Biochemist: A tyrosine on a strand, with a helix alongside, marks the site on our target, a SpoIIAA-like protein from Pseudoalteromonas.

The target sequence is MAKFSYRATVDSKEKLIHAAAYGECVEANIIEMYKNLGLALKSNQLKSLVIDVSQLHITYDYPSVLTALQKLNQFVDGVTLARVISPSDTKSGLIEAFADKHGLAIKNFENYNDAVAWVHAVNT

The starting minibinder, 67 residues long, is LPKPKSLDPEEFVFVVELAATPDRAEAERKIRRFAALAREDGQYAYRGLLEEEDGIWYGYAYRRYPQ

Predicted structure:
């Protein structure tokens, strides 16, 4: 399994950040990534992030996923976050349920174009 | 993703491509704005890098690993 990495690009035309994360990750990798992306969003006066996590492999358990969500929320507060997931992703439902419970603009998609469309619709 | 040749990957982790533009000043401004906001947040480990390829200026942000 490949070591954790990610890519991110500011799209000034579409007014969002495109990101993709890969490989085997621990909680600290995800928290640091969202801290960095939050700074990038803030520095470009952007509030929309589309991140492809379909090739990301989480190595920590379900209770740690929820704990990680609580920690990273401080970095993406007020951000509309669309996550593109693998059809086989069994943990992303917890993320969407957490978002719904707390009124956060976080949603999962199996298609990148749908994710982008949703982000634009939310920010209209 | 282009990697800056002068930055040691054992020392720096990539954060984001902030700009890809034919306007060098725009790319520099985005790098400086990112650095200023990071400093306001108490984060001095960030480094910007400006590179040109085929008439396009790329602005990148990197972070130094903690010592």
């Amino acid at each position: 399994m490949a070591k954790f990495s990610y890519r991110a690009t500011v799209d000034s035309k579409e007014k969002l950040i495109h990101a993709a994360a890969y490989g085997e990750c621990v909680e600290a990798n995800i928290i640091e990534m969202y801290k960095n992306l939050g700074l990038a969003l803030k520095s470009n006066q952007l509030k929309s992030l589309v991140i492809d996590v379909s090739q990301l492999h989480i190595t920590y358990d379900y209770p740690s996923v929820l704990t990680a969500l609580q920690k990273l929320n401080q970095f993406v507060d007020g951000v509309t976050l669309a996550r593109v997931i693998s059809p086989s992703d069994t943990k992303s439902g917890l993320i969407e349920a957490f978002a719904d419970k707390h009124g956060l603009a976080i949603k999962n998609f199996e298609n990148y174009n749908d994710a982008v469309a949703w982000v634009h619709a939310v920010n209209t | 993703l282009p990697k800056p040749k002068s930055l040691d990957p054992e020392e720096f982790v990539f954060v984001v491509e902030l700009a890809a533009t034919p306007d060098r000043a725009e790319a520099e401004r985005k790098i400086r704005r990112f650095a200023a906001l990071a400093r306001e947040d108490g984060q001095y480990a960030y480094r910007g890098l400006l590179e040109e390829e085929d008439g396009i200026w790329y602005g990148y942000a990197y972070r130094r690993y903690p010592q």

How do they meet?

Structural biologist: Every structure and outcome here is computed, and none comes from a binding measurement. The binder's first strand runs along the target strand carrying that tyrosine, Y6, hydrogen-bonding to Y6, A8 and V10. The binder's first helix lays F34 and L37 against the target helix around L39 to S43.

Biochemist: Taking that design as the baseline, what does V13E do in the binder's first strand?

Structural biologist: Predicted affinity is essentially unchanged. Valine only grazes target E32, and glutamate puts a like charge nearby with no evident penalty. The baseline stays.

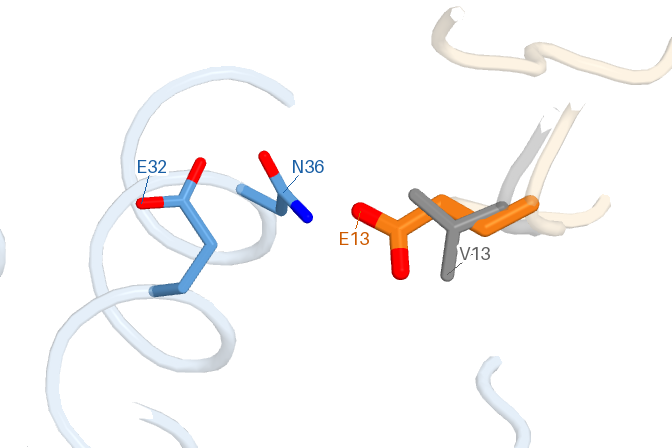
V13E near target E32 and N36, with the old side chain gray, the new one orange and target residues blue. The close-ups each come from a single predicted structure, whose polar contacts are dashed; a bond that most other predictions lack is treated as absent in the text.

Biochemist: What about E17M in that strand, with Q43S in a loop?

Structural biologist: The pair is predicted to be tolerated, but is not adopted. Methionine keeps the backbone hydrogen bonds to target A8 and V10 and still rests on T9, so these contacts apparently need no charge. Either residue at binder position 43 just brushes target K35.

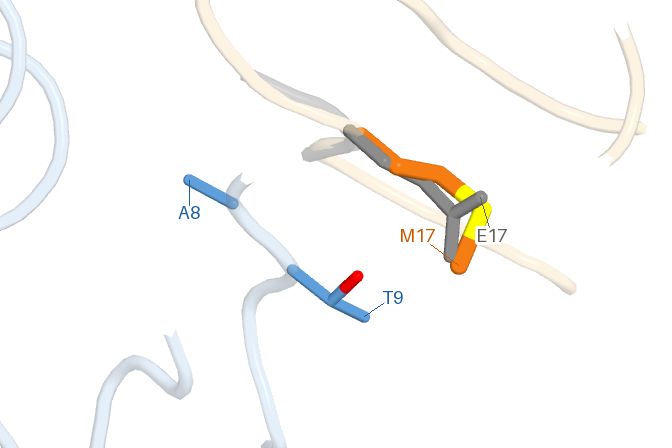
E17M beside target A8 and T9.

Biochemist: And L1A, at the binder's tip?

Structural biologist: It comes out level in silico, so leucine stays. Alanine gives up the packing against target R7, which seems to matter little here.

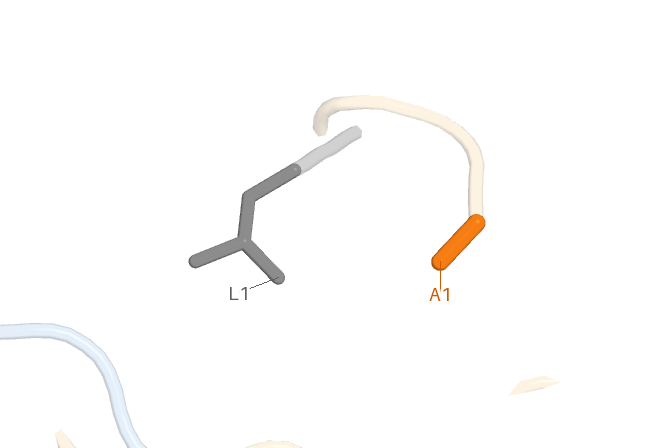
L1A, with the old binder laid onto the new pose.

Biochemist: Does K30G in the first helix matter?

Structural biologist: There is no appreciable predicted change. The lysine's hydrogen bond to target S12 disappears, suggesting it is dispensable. The baseline keeps K30.

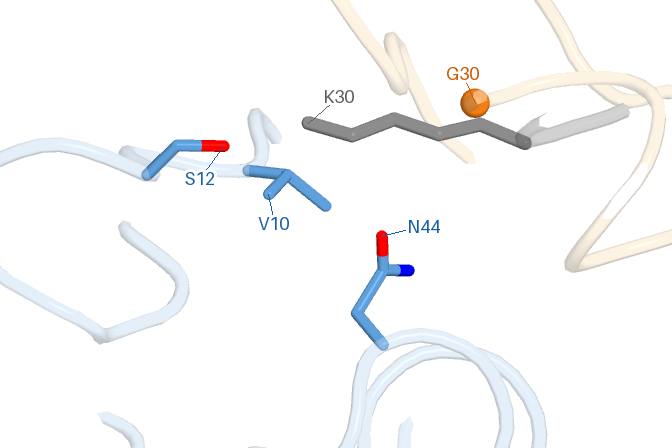
K30G near target V10, S12 and N44.

Biochemist: Suppose K30R comes with V16N in the strand?

Structural biologist: That is a predicted loss. Binder V16 normally sits against target A8 and A40, a nonpolar patch that may suit an amide poorly. But this candidate cannot be placed reliably, and neither mutation is isolated.

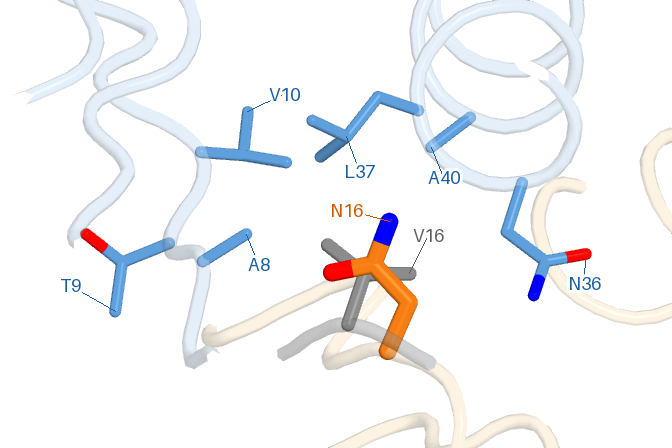
V16N with target A8, N36, L37 and A40.

Biochemist: And V16M with the helix mutation L37S?

Structural biologist: It underperforms in silico, again without a trustworthy binding geometry. Methionine might crowd the valine's space, or serine might forfeit the leucine's packing on target K42 and S43. The baseline stands.

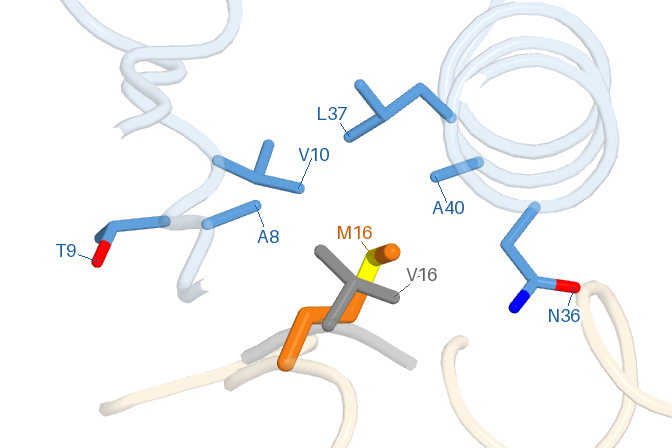
V16M with target A8, V10, L37 and A40.

Biochemist: How do F34Q and L37Y fare together in the helix?

Structural biologist: Predicted affinity holds steady, and neither is kept. Glutamine trades the ring's packing on target L39, A40 and S43 for a hydrogen bond to S43, while tyrosine still covers K42 and S43. Binder D41 gains a salt bridge to target K42, so polar contacts may offset the lost packing.

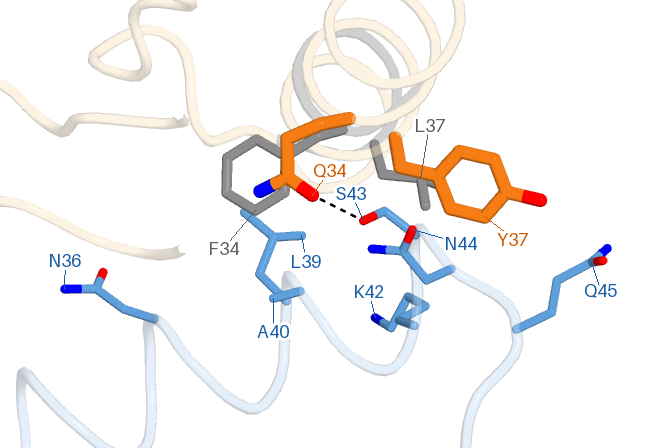
F34Q and L37Y facing target L39, A40, K42 and S43.

Biochemist: What if V13E is paired with D41N in the helix?

Structural biologist: This gives a predicted gain, and both enter the baseline. Binder E13 has no lasting contact, and residue 41 only skims target L39 before and after. Since V13E alone is neutral, removing the aspartate's charge may help, alone or in combination, but the contacts do not show why.

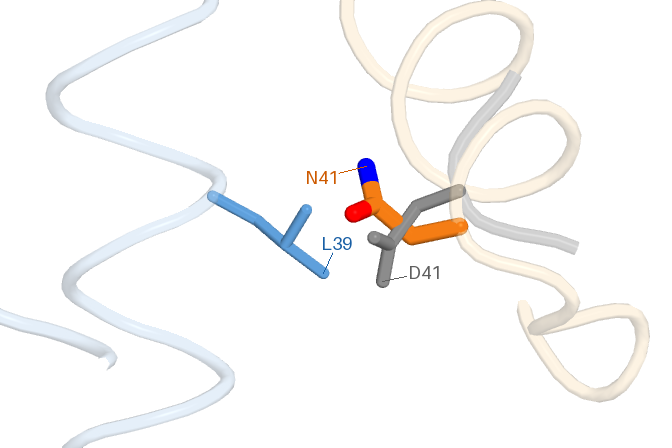
D41N beside target L39.

Biochemist: What happens with V15S in the first strand?

Structural biologist: Predicted affinity is much higher, making this the baseline. Valine makes a backbone hydrogen bond to target Y6 and leans on N36, whereas serine pairs backbone to backbone with both Y6 and A8. The smaller side chain plausibly lets the strands settle together. Binder L1 also reaches target H18, A19 and A20, although binder F14, V16 and K30 lose their respective contacts with target R7, A40 and S12.

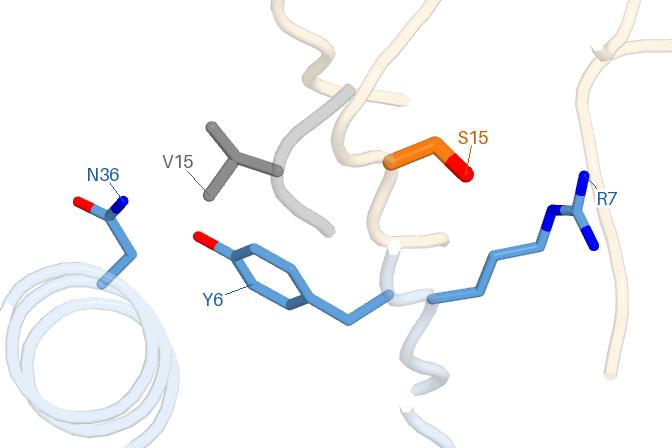
V15S among target Y6, R7 and N36.

Biochemist: And V16Y next door?

Structural biologist: It is predicted to be damaging. Valine rests on target A8, while tyrosine also reaches Y6, N36, L37 and A40, hydrogen-bonding to Y6 and the L37 backbone. However, binder F14 loses target N36, and binder E13 approaches the like charge of target E32. The position seems to prefer a compact nonpolar residue, so valine stays.

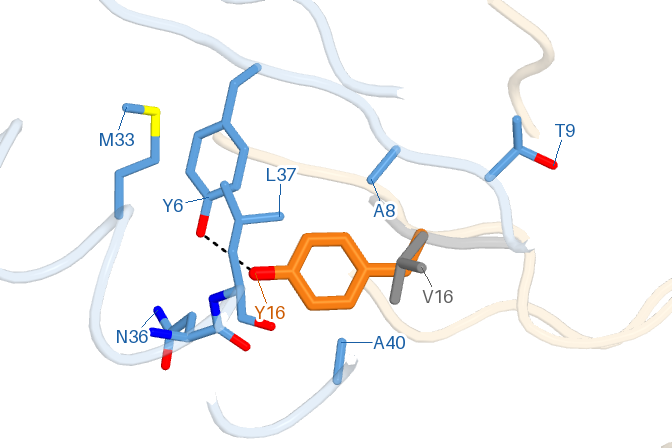
V16Y among target Y6, A8, N36, L37 and A40.

Biochemist: What about E17D in the strand with F34Y in the helix?

Structural biologist: The predicted loss is large. Local contacts hardly explain it: aspartate keeps the glutamate's interactions with target A8, T9 and V10, and tyrosine adds S43 to the packing on L39 and A40. Binder L1 shifts from target R7, H18 and A19 toward T9, hinting at a wider rearrangement that neither mutation can be blamed for alone.

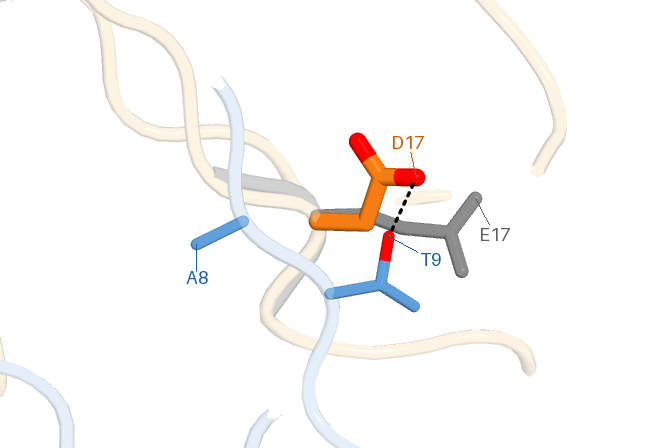
E17D beside target A8 and T9.

Biochemist: How does the strand respond to E13P?

Structural biologist: Predicted affinity is lower. The backbone bond to target Y6 survives, but packing moves from F4 to S5. Despite new contacts elsewhere, binder F14 leaves target N36, and binder E17 loses its hydrogen bond to target T9. Proline's rigid ring may distort the strand.

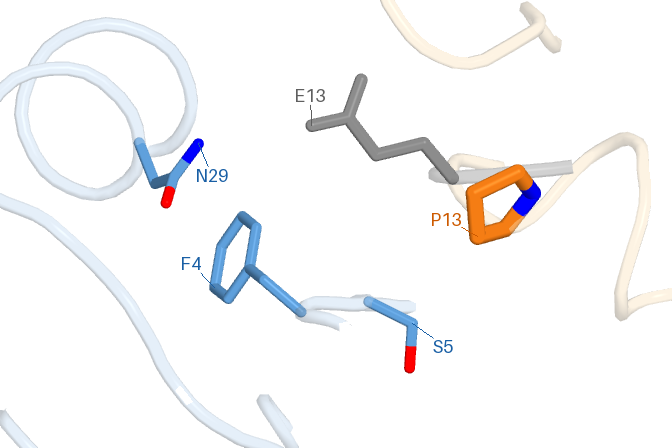
E13P near target F4, S5 and N29.

Biochemist: And E13M, together with K3Y in the opening loop?

Structural biologist: This candidate matches the baseline in silico and is set aside. Methionine preserves the packing on target F4 and the backbone bond to Y6, while tyrosine lies against R7 as lysine does. Neither position appears to need its charge.

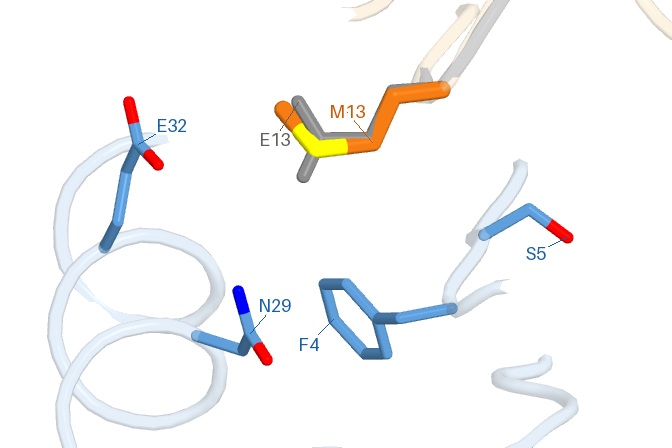
E13M near target F4, S5 and E32.

Biochemist: What comes of E17V with F34H?

Structural biologist: It underperforms badly in silico. Valine keeps the strand pairing but cannot hydrogen-bond to target T9 through its side chain. Histidine, more polar than phenylalanine, still meets target L39 and A40 and adds S43. Binder L1 lets go of target H18, A19 and A20. Either mutation could be responsible, and both are dropped.

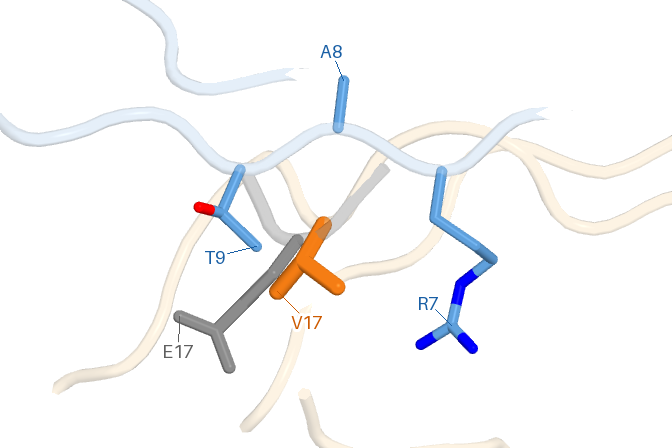
E17V beside target R7, A8 and T9.

Biochemist: And F14V with L18K, both in the first strand?

Structural biologist: They are predicted to be severely damaging, and the complex has no dependable arrangement. In the baseline, binder F14 lies against target Y6 and N36, while binder L18 lightly meets target V10, S43 and N44. Losing the ring, adding a charge, or both could unsettle the strand.

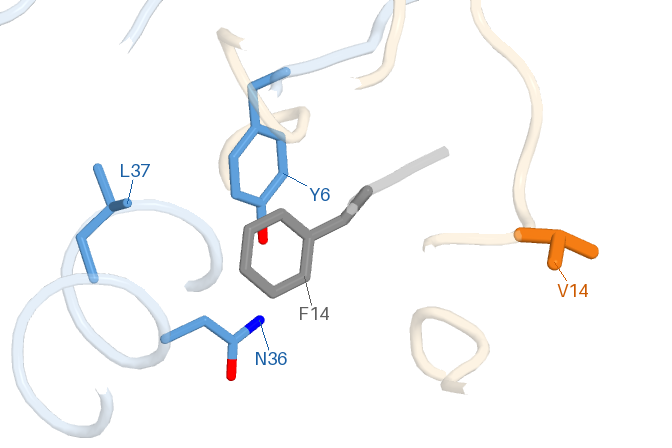
F14V laid onto the earlier design's pose, with target Y6, N36 and L37.

Biochemist: What about F12V in a loop with R63K in the third strand?

Structural biologist: This candidate outperforms the baseline in silico and replaces it. Lysine keeps the salt bridge to target E32, and residue 12 remains peripheral, near target S5. Binder F14 gains packing on target R7 and L37, while binder R33 leaves target S43. That repacking may help, but the two mutations' shares are unknown.

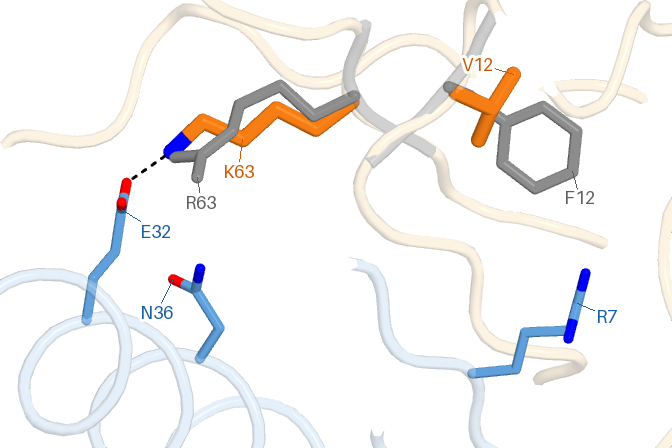
R63K and F12V with target R7, E32 and N36.

Biochemist: Does Y65F, in the binder's tail, change anything?

Structural biologist: It is predicted to be tolerated, with no gain, so tyrosine stays. The hydrogen bond to the backbone of target F4 goes, but the ring still covers K3 and F4, suggesting the hydroxyl is optional.

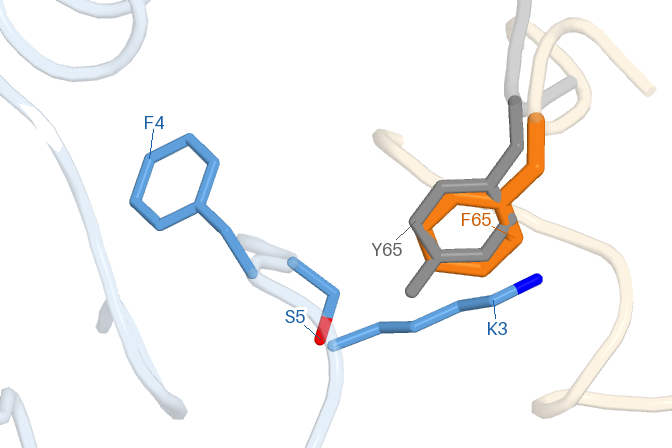
Y65F against target K3, F4 and S5.

Biochemist: And the loop mutation Y46M?

Structural biologist: That is predicted to be advantageous, and it is kept. Tyrosine hydrogen-bonds to target N36 and presses against it, whereas methionine scarcely reaches it. Binder Q43 now packs there, perhaps using the freed space. Binder R33 returns to target S43, and binder F14 gives up target R7 and L37, so those two contacts look inessential.

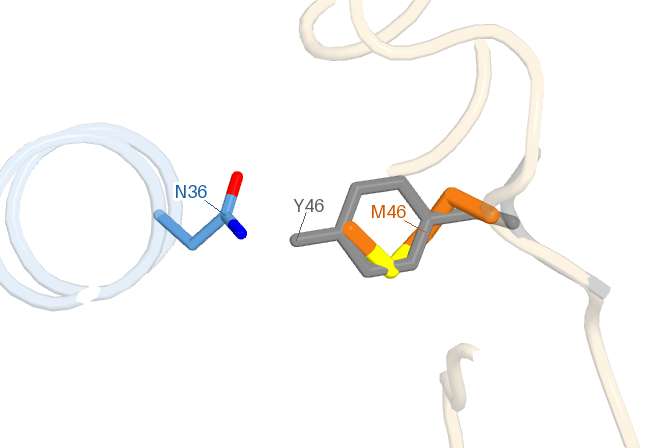
Y46M beside target N36.

Biochemist: Which design comes out best overall?

Structural biologist: The one carrying F12V, V13E, V15S, D41N, Y46M and R63K. Its interface is confidently modelled, and its predicted affinity is far higher than the starting design's.

Its sequence is LPKPKSLDPEEVEFSVELAATPDRAEAERKIRRFAALARENGQYAMRGLLEEEDGIWYGYAYKRYPQ

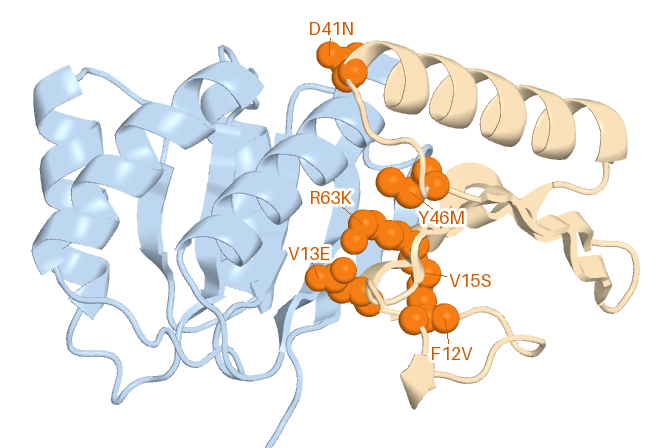
The whole final complex, with the target pale blue, the binder pale orange and side chains that differ from the start as orange spheres.

Biochemist: So what does this target want from a binder?

Structural biologist: The predictions favor a strand whose positions 13, 15 and 17 pair through the backbone with target Y6, A8 and V10. Serine at 15 gives the clearest single gain. Around it, they favor aromatic F14 against target Y6 and N36, and compact, nonpolar V16 over target A8. Positions 13 and 17 accept glutamate or methionine, though methionine at 17 appears only before V15S.

In the best model, binder F34 and L37 cover the target helix around L39 to S43, with neutral N41 nearby. A positive residue at 63 meets target E32, an aromatic ring at 65 covers target K3 and F4, and methionine is preferred to tyrosine at 46.

The predictions argue against proline at 13 and tyrosine at 16, despite the latter's extra contacts. They also disfavor V16N with K30R, V16M with L37S and, more strongly, F14V with L18K, E17D with F34Y, and E17V with F34H, though that evidence applies only to the pairs.